Substitutions in a nanobody modelled against a bacterial GIY-YIG nuclease

The starting design was a 126-residue nanobody (VHH), positioned with all three of its CDR loops against a bacterial GIY-YIG nuclease family protein. All structures and binding effects are computed estimates that have yet to be confirmed by experiment. Residues are numbered sequentially along each chain, not by an antibody scheme.

Target sequence: MYYVYILQSKKNQSLYIGYTTDIEKRLTEHNSGKSQATRPFRPYELIYYEAFVNMKDAKSREEYLKSGWGRRTINKMLKNYFL

Starting nanobody sequence: QVQLQESGGGLVAAGGSLRLSCAASGNTSSIKIMGWYRQAPGKERELVASILNPRSINYADSVKGRFTISRDNAKNTVYLAMASLKPEDTAVYYCAARDVFRSPGAVSPLEDDYYWGQGTQVTVSS

A model of the two together, with the target as the first chain:
């Protein structure tokens, strides 16, 4: 399975969107400081993920969710979480 | 396209209280996080408190237990209740608002997609 996931920083509340084949391992890597992009704003919580059987579909979804249109989608699907 | 208007600043004796308000107007649909920063003369602007919702609130260590941030989403307004004020709290207080999404290439949290108010002076006399 190929996963697209959303993390939220407990430090500054910003979102991080990523791709992985192993969510638990990847979250541990983020929170242990192995990623430059997320290191300053640790710790992170997993708030959403999607699973795909096809890697290209997962990559396309990751790219979409990082776009301005994808931000609208996130606001809709996590509406109650952000309230 | 978002305007922030602070109010409630002023002069107060040490140990006193003030309540700051900040109303947002314009295209506020992208605002998720509201908060307060402060800047004393010769110092960098620093976070005081931020709120996403009642379950997600951050305070600077220097104000924990004395300041309370709250928000009225229907009025697009954020408040800062300041109690037990100290001379060290003297600063210009700025309202700030942003989305949960960060701009690519941002080098500082203060340089992210923040909207800023004009600031309100808080002076705490000893």
């Amino acid at each position: 399975m190929y996963y697209v996931y959303i993390l939220q920083s407990k430090k500054n509340q910003s979102l991080y969107i990523g791709y992985t084949t192993d969510i638990e391992k990847r979250l541990t890597e983020h929170n242990s400081g192995k990623s430059q992009a997320t290191r300053p704003f640790r710790p992170y919580e997993l708030i959403y993920y999607e699973a795909f059987v096809n890697m290209k579909d997962a990559k396309s979804r990751e790219e979409y969710l990082k776009s301005g249109w994808g931000r609208r989608t996130i606001n809709k699907m996590l509406k109650n979480y952000f309230l | 396209q978002v305007q922030l208007q602070e109010s409630g600043g002023g002069l107060v004796a040490a140990g006193g209280s003030l309540r700051l308000s900040c109303a947002a107007s314009g295209n506020t649909s992208s605002i998720k996080i509201m908060g307060w920063y402060r800047q004393a003369p010769g110092k960098e602007r620093e976070l005081v408190a931020s709120i996403l919702n009642p379950r997600s609130i951050n305070y600077a260590d220097s104000v924990k237990g004395r300041f309370t941030i709250s928000r009225d989403n229907a009025k697009n307004t954020v408040y800062l209740a300041m109690a037990s004020l100290k001379p060290e709290d003297t600063a210009v207080y700025y309202c700030a608002a942003r989305d949960v999404f960060r701009s690519p290439g941002a080098v500082s949290p203060l340089e992210d997609d923040y909207y800023w108010g004009q600031g309100t002076q808080v002076t705490v006399s000893s």

In CDR1, Lys32 lay against target Phe82 and Ile33 against target Gln13. In CDR2, Ser50 and Ser56 hydrogen-bonded to that glutamine, while Asn53, Arg55 and Asn58 bonded to the target's backbone. In CDR3, Arg98 bonded to target Asn12 and Ser14, Val100 paired its backbone with that of target Leu15, and Phe101 and Arg102 reached target Arg71. Each mutant was built from the running best, initially this design, and compared with it.

The Asn58→Val + Asp113→Tyr mutant was predicted to grip the target more tightly. In CDR2, Asn58 had bonded to the backbone of target Lys11, whereas Val58 rested against target Gln13, whose methylene groups offer a small nonpolar surface. Position 113 in CDR3 made no steady contact either way. Elsewhere, binder Leu52 gained contact with target Phe82, while Asn53 lost its bond to target Leu83 and Arg102 its bond to target Arg71. The gain could not be assigned to either substitution, and both were carried forward.

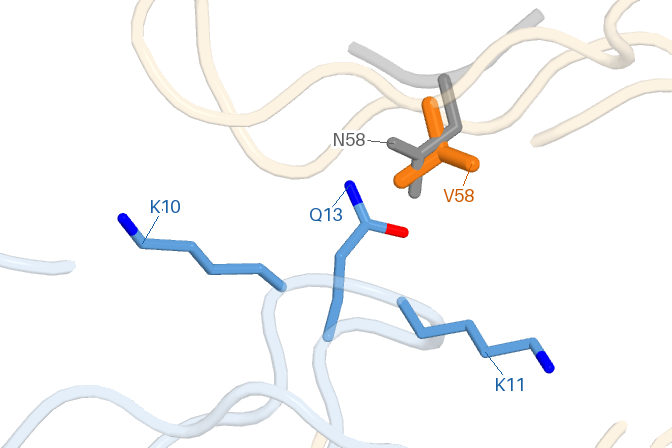
Asn58→Val beside target Lys10, Lys11 and Gln13, with the old side chain in gray, the new one in orange and target residues in blue. Only one of the repeated predictions is pictured each time, with dashes for its possible hydrogen bonds; the discussion ignores those that don't recur across predictions.

Ile33→Thr was expected to weaken binding greatly. Ile33 in CDR1 had lain against target Gln13, and the mutant could not be placed reliably on the target. Threonine is also β-branched but is smaller and polar, which suggested that nonpolar bulk mattered here.

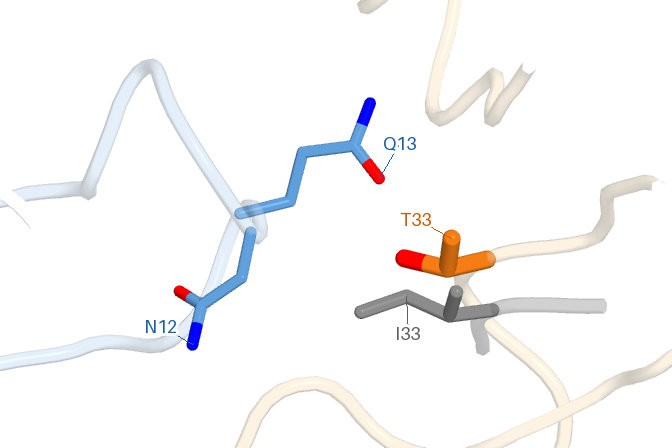
Ile33→Thr near target Asn12 and Gln13.

For Leu110→Gln, the predicted change in binding was essentially nil. Neither side chain at this CDR3 position touched the target consistently, which fitted its tolerance of a polar replacement. The substitution was not kept.

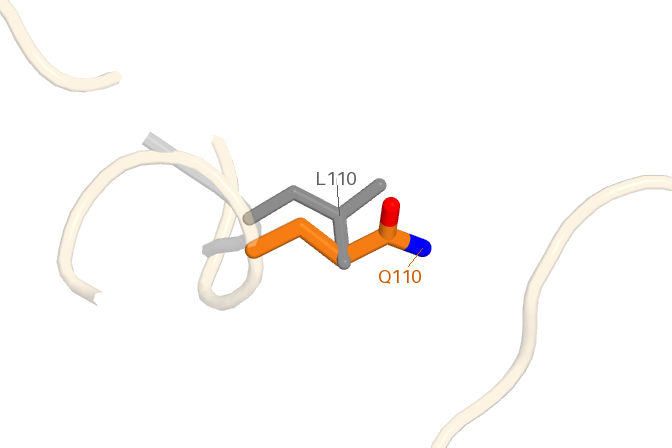
Position 110 in Leu110→Gln, with no target residue close enough to draw.

The modelled grip of the Phe101→Met mutant was looser. The CDR3 phenylalanine had nestled among target Leu15, Arg71 and Ile74. Methionine kept Leu15 and Arg71 and reached target Ile17, but lost Ile74. Binder Lys32 gained contact with target Asn75, and Arg98 lost its bond to target Asn12. A flexible chain probably filled this largely hydrophobic site less well than a flat ring.

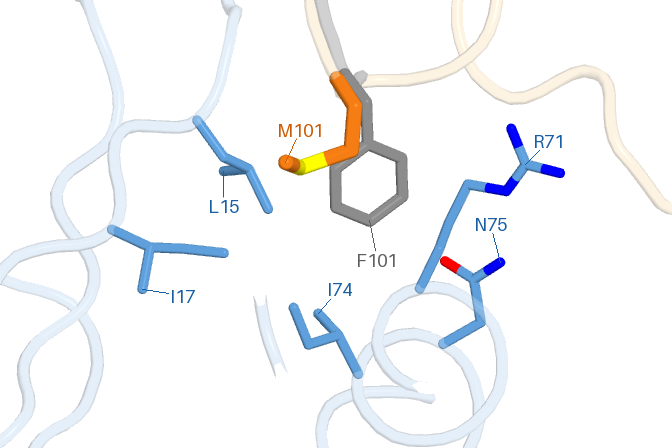
Phe101→Met among target Leu15, Ile17, Arg71, Ile74 and Asn75.

Ser50→Ala + Asn53→Leu was expected to reduce binding sharply. In CDR2, Ser50 had hydrogen-bonded to target Gln13, and Asn53 had bonded to the backbone of target Tyr81 and Phe82 while touching Leu83. No dependable binding mode emerged. Neither new side chain can form hydrogen bonds, a plausible cause, although the two effects were not separated.

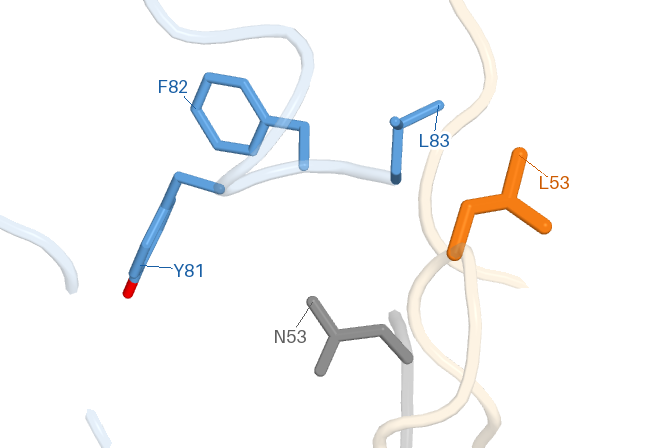
Asn53→Leu beside target Tyr81, Phe82 and Leu83.

The computed effect of Val58→Asp was a large decrease in binding. Valine had rested on target Gln13, and with aspartate the position of the nanobody became uncertain. Although target Lys10 and Lys11 were nearby, the site appeared to prefer a nonpolar group to a negative charge.

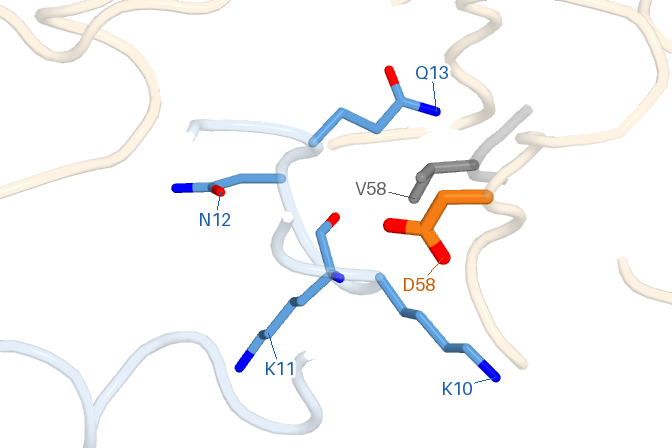
Val58→Asp near target Lys10, Lys11, Asn12 and Gln13.

The Val100→His mutant was predicted to hold the target less tightly. Histidine preserved this CDR3 residue's backbone pairing with target Leu15 and its contacts with Leu15 and Phe82, and added a hydrogen bond to target Asn75. The contacts alone did not explain the loss, though a larger, polar ring may have been costly between hydrophobic side chains.

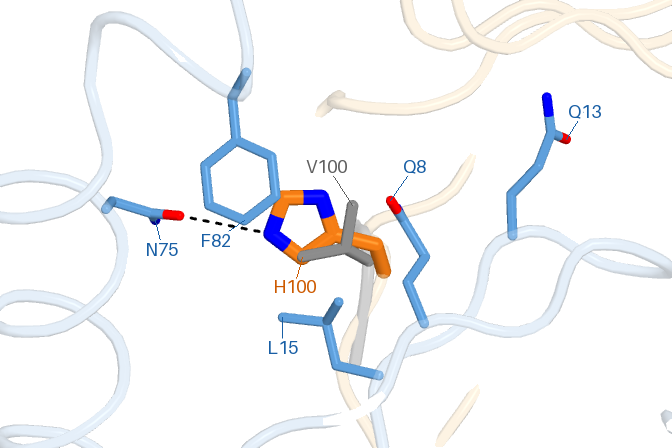
Val100→His among target Gln8, Gln13, Leu15, Asn75 and Phe82.

Ser30→Gly + Lys32→Arg was expected to leave binding about as it was. In CDR1, position 30 made no steady contact before or after. Lys32 had only grazed target Asn75 and Phe82, whereas arginine bonded to the side chain and backbone of Asn75 and lay against Phe82. Binder Pro109, however, lost contact with target Phe41. The added hydrogen bonds brought no net predicted benefit, and the pair was not kept.

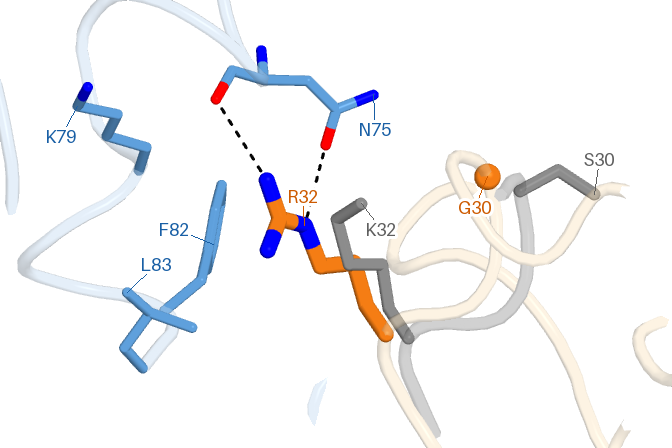
Ser30→Gly + Lys32→Arg, with target Asn75, Lys79, Phe82 and Leu83.

For Ser50→His + Ser56→Asp, the predicted change was a steep fall in binding. Both CDR2 serines had hydrogen-bonded to target Gln13, and the mutant had no well-defined placement. A bulky ring, a new charge or both may have disrupted the close fit that small hydroxyl side chains allowed.

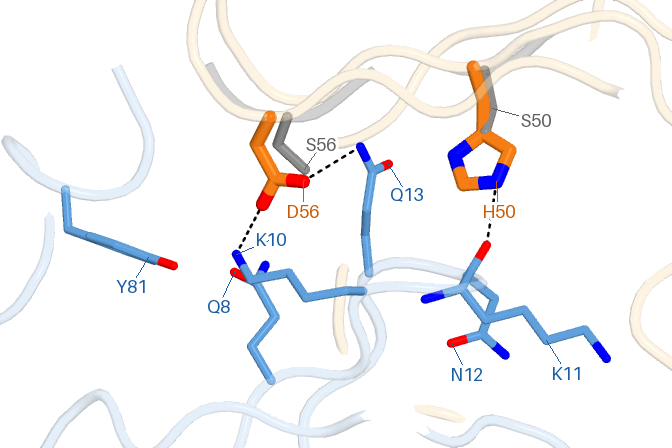
Ser50→His + Ser56→Asp around target Gln13, with Gln8, Lys11 and Tyr81 also drawn.

The computed grip of the Phe101→Asp mutant was far looser. The ring had contacted target Leu15, Arg71 and Ile74, and no trustworthy complex was obtained without it. Aspartate could in principle pair with the arginine, but a short, charged group was probably a poor match for the leucine and isoleucine.

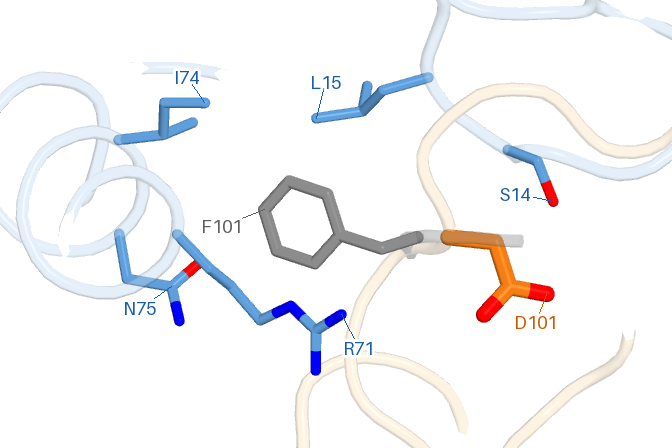
Phe101→Asp near target Ser14, Leu15, Arg71, Ile74 and Asn75.

Leu110→Gln + Tyr114→Lys was expected to improve binding. Neither CDR3 position made steady target contact before or after, although binder Lys32 settled against target Phe82. Because Leu110→Gln alone had made little difference, the gain pointed to Lys114 or to the combination. The contacts gave no direct explanation, and an effect on loop shape was only a possibility. This mutant became the running best.

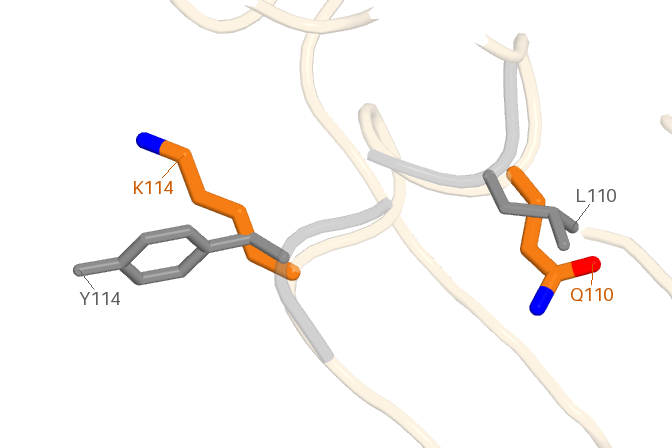
Leu110→Gln + Tyr114→Lys, with no target residue near enough to draw.

The computed effect of Leu52→Met was an increase in binding. Leucine at this CDR2 position had touched only target Phe82, whereas methionine also reached target Gln8 and Tyr81. Its longer, unbranched chain probably fitted further across this surface, and its polarizable sulfur suits aromatic neighbors. Met52 was carried forward.

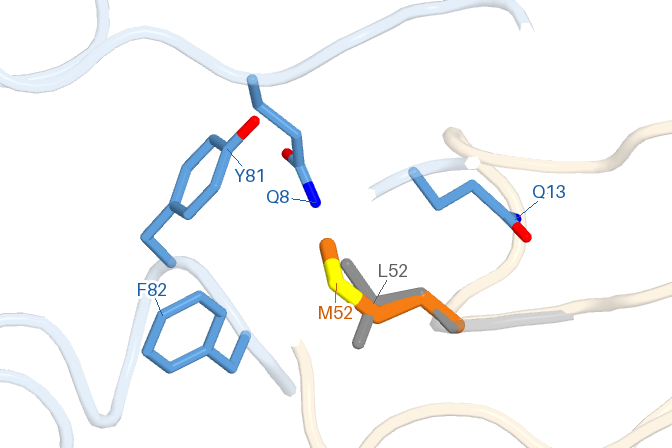
Leu52→Met among target Gln8, Gln13, Tyr81 and Phe82.

The Ile33→Tyr + Met52→Ile mutant had a much looser predicted hold. Ile33 had contacted target Gln13, and Met52 had spanned target Gln8, Tyr81 and Phe82. The mutant's placement was unreliable. Tyrosine may have crowded the glutamine, or isoleucine may have lacked methionine's reach, but their contributions could not be distinguished.

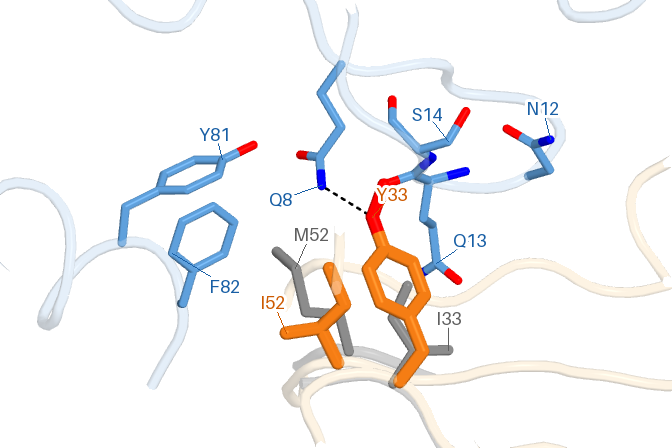
Ile33→Tyr + Met52→Ile, with target Gln8, Gln13, Tyr81 and Phe82 among the residues drawn.

Ile57→Arg + Phe101→Asn was expected to weaken binding greatly. Position 57 in CDR2 merely brushed target Gln13 in both forms. Asn101 retained contact with target Arg71 but lost Leu15 and Ile74. Binder Lys32 and Val58 gained contacts with target Asn75 and Lys11, respectively, while Arg102 left target Phe41. Given the other results at position 101, losing the ring was the likelier cause, though Arg57 was not tested alone.

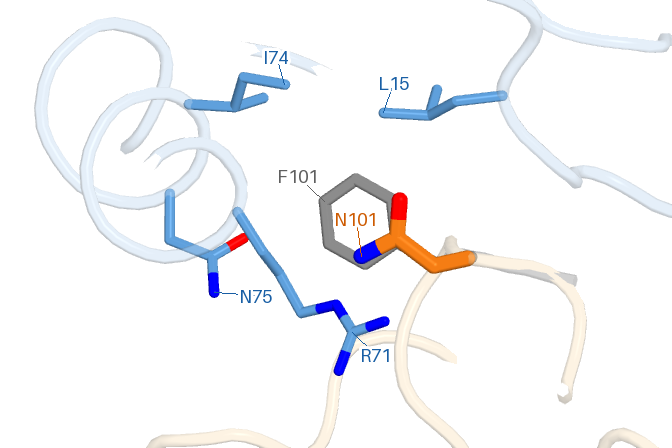
Phe101→Asn near target Leu15, Arg71, Ile74 and Asn75.

For Arg55→Gly + Arg98→Ser, the predicted change in binding was a large decrease. Arg55 in CDR2 had bonded to the backbone of target Tyr81 and Leu83, and Arg98 in CDR3 to target Ser14 and the backbone of Asn12. No convincing binding mode remained. The short replacements presumably could not span these distances, although either loss might have dominated.

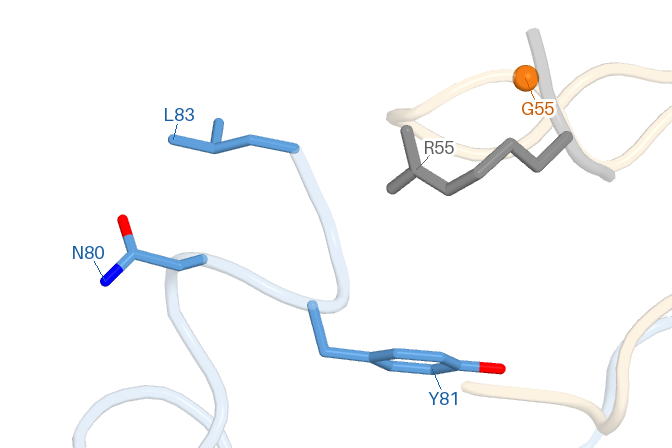
Arg55→Gly superimposed on the earlier design's pose, with target Asn80, Tyr81 and Leu83.

The modelled grip of the Val58→Ser + Arg102→Ser mutant was far weaker. Ser58 exchanged valine's contact with target Gln13 for a bond to the backbone of target Lys11. In CDR3, Arg102 had lain along target Ser14 and Phe41, whereas serine only hydrogen-bonded to Ser14. At both positions a hydrogen bond replaced surface contact, apparently a poor trade overall.

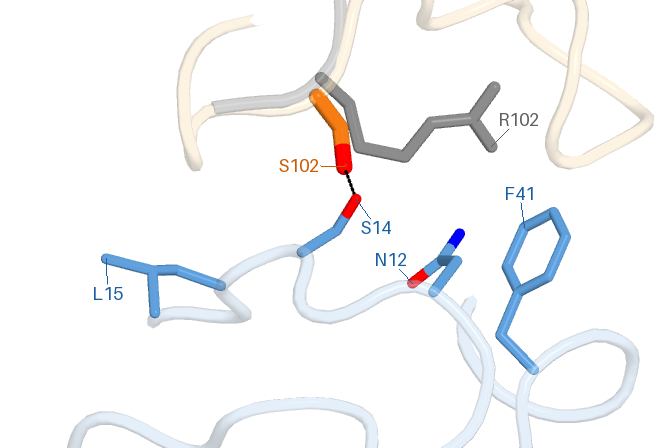
Arg102→Ser near target Asn12, Ser14, Leu15 and Phe41.

Ser56→Ala + Asp112→Val was expected to weaken binding. Ala56 kept the backbone bond to target Gln13 but lost the side-chain bond, and Val112 in CDR3 lost aspartate's marginal contact with target Ser14. Binder Ser50 gained a backbone bond to Gln13 and Phe101 reached target Asn75, but Arg102 left target Ser14 and Phe41, and Pro109 also left Phe41. Either the missing hydroxyl or an altered CDR3 could have been responsible.

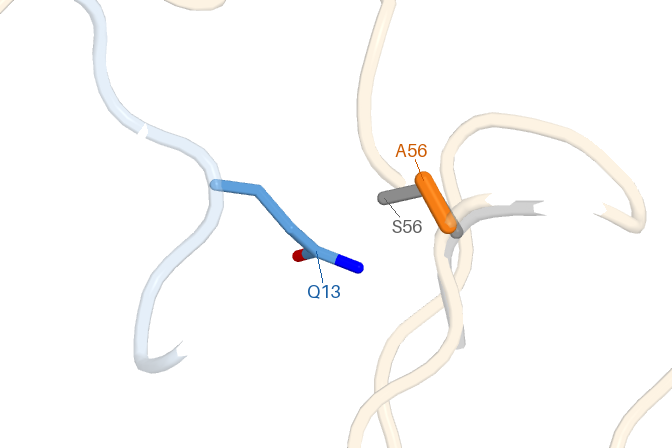
Ser56→Ala beside target Gln13.

The computed effect of Met52→Leu + Val58→Asn, which restored two starting residues, was a large loss of binding. Leu52 kept target Phe82 but lost Gln8 and Tyr81, and Asn58 traded contact with target Gln13 for the backbone bond to Lys11. Binder Lys32 gained contact with target Asn75. The result agreed with the earlier advantage of Met52 and supported, without isolating, a preference for Val58.

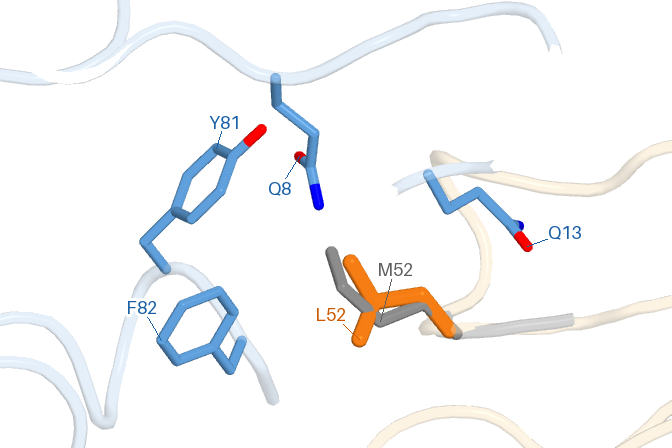
Met52→Leu among target Gln8, Gln13, Tyr81 and Phe82.

The best design overall carried Leu52→Met + Asn58→Val + Leu110→Gln + Asp113→Tyr + Tyr114→Lys. It was predicted to bind far better than the starting design, and its interface was modelled with confidence.

Final nanobody sequence: QVQLQESGGGLVAAGGSLRLSCAASGNTSSIKIMGWYRQAPGKERELVASIMNPRSIVYADSVKGRFTISRDNAKNTVYLAMASLKPEDTAVYYCAARDVFRSPGAVSPQEDYKYWGQGTQVTVSS

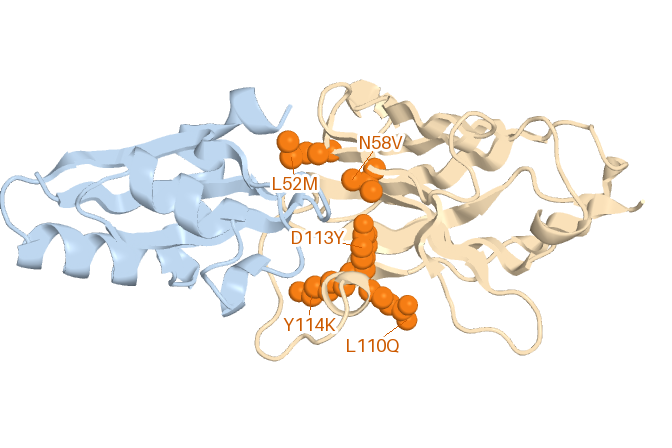
The final complex, with the target in pale blue, the binder in pale orange and the side chains that differ from the start as orange spheres.

The predictions favored a binder that surrounded target Gln13, with nonpolar Ile33 and Val58 against it and small Ser50 and Ser56 hydrogen-bonding to it. They favored an aromatic ring at binder position 101 for target Leu15, Arg71 and Ile74, compact Val100 beside target Leu15 and Phe82, and flexible Met52 across target Gln8, Tyr81 and Phe82. Binder Asn53 and Arg55 supplied hydrogen bonds to the target's C-terminal backbone, Arg98 bonded to target Asn12 and Ser14, and Arg102 covered target Ser14 and Phe41. Support for these four residues, and for the serines, came only from paired substitutions.

The predictions disfavored polar or charged replacements at binder positions 33, 58, 100 and 101, even where they added a hydrogen bond or lay near an opposite charge. They also argued against mutants that stripped away the hydrogen-bonding side chains around target Gln13 and the target's C-terminus.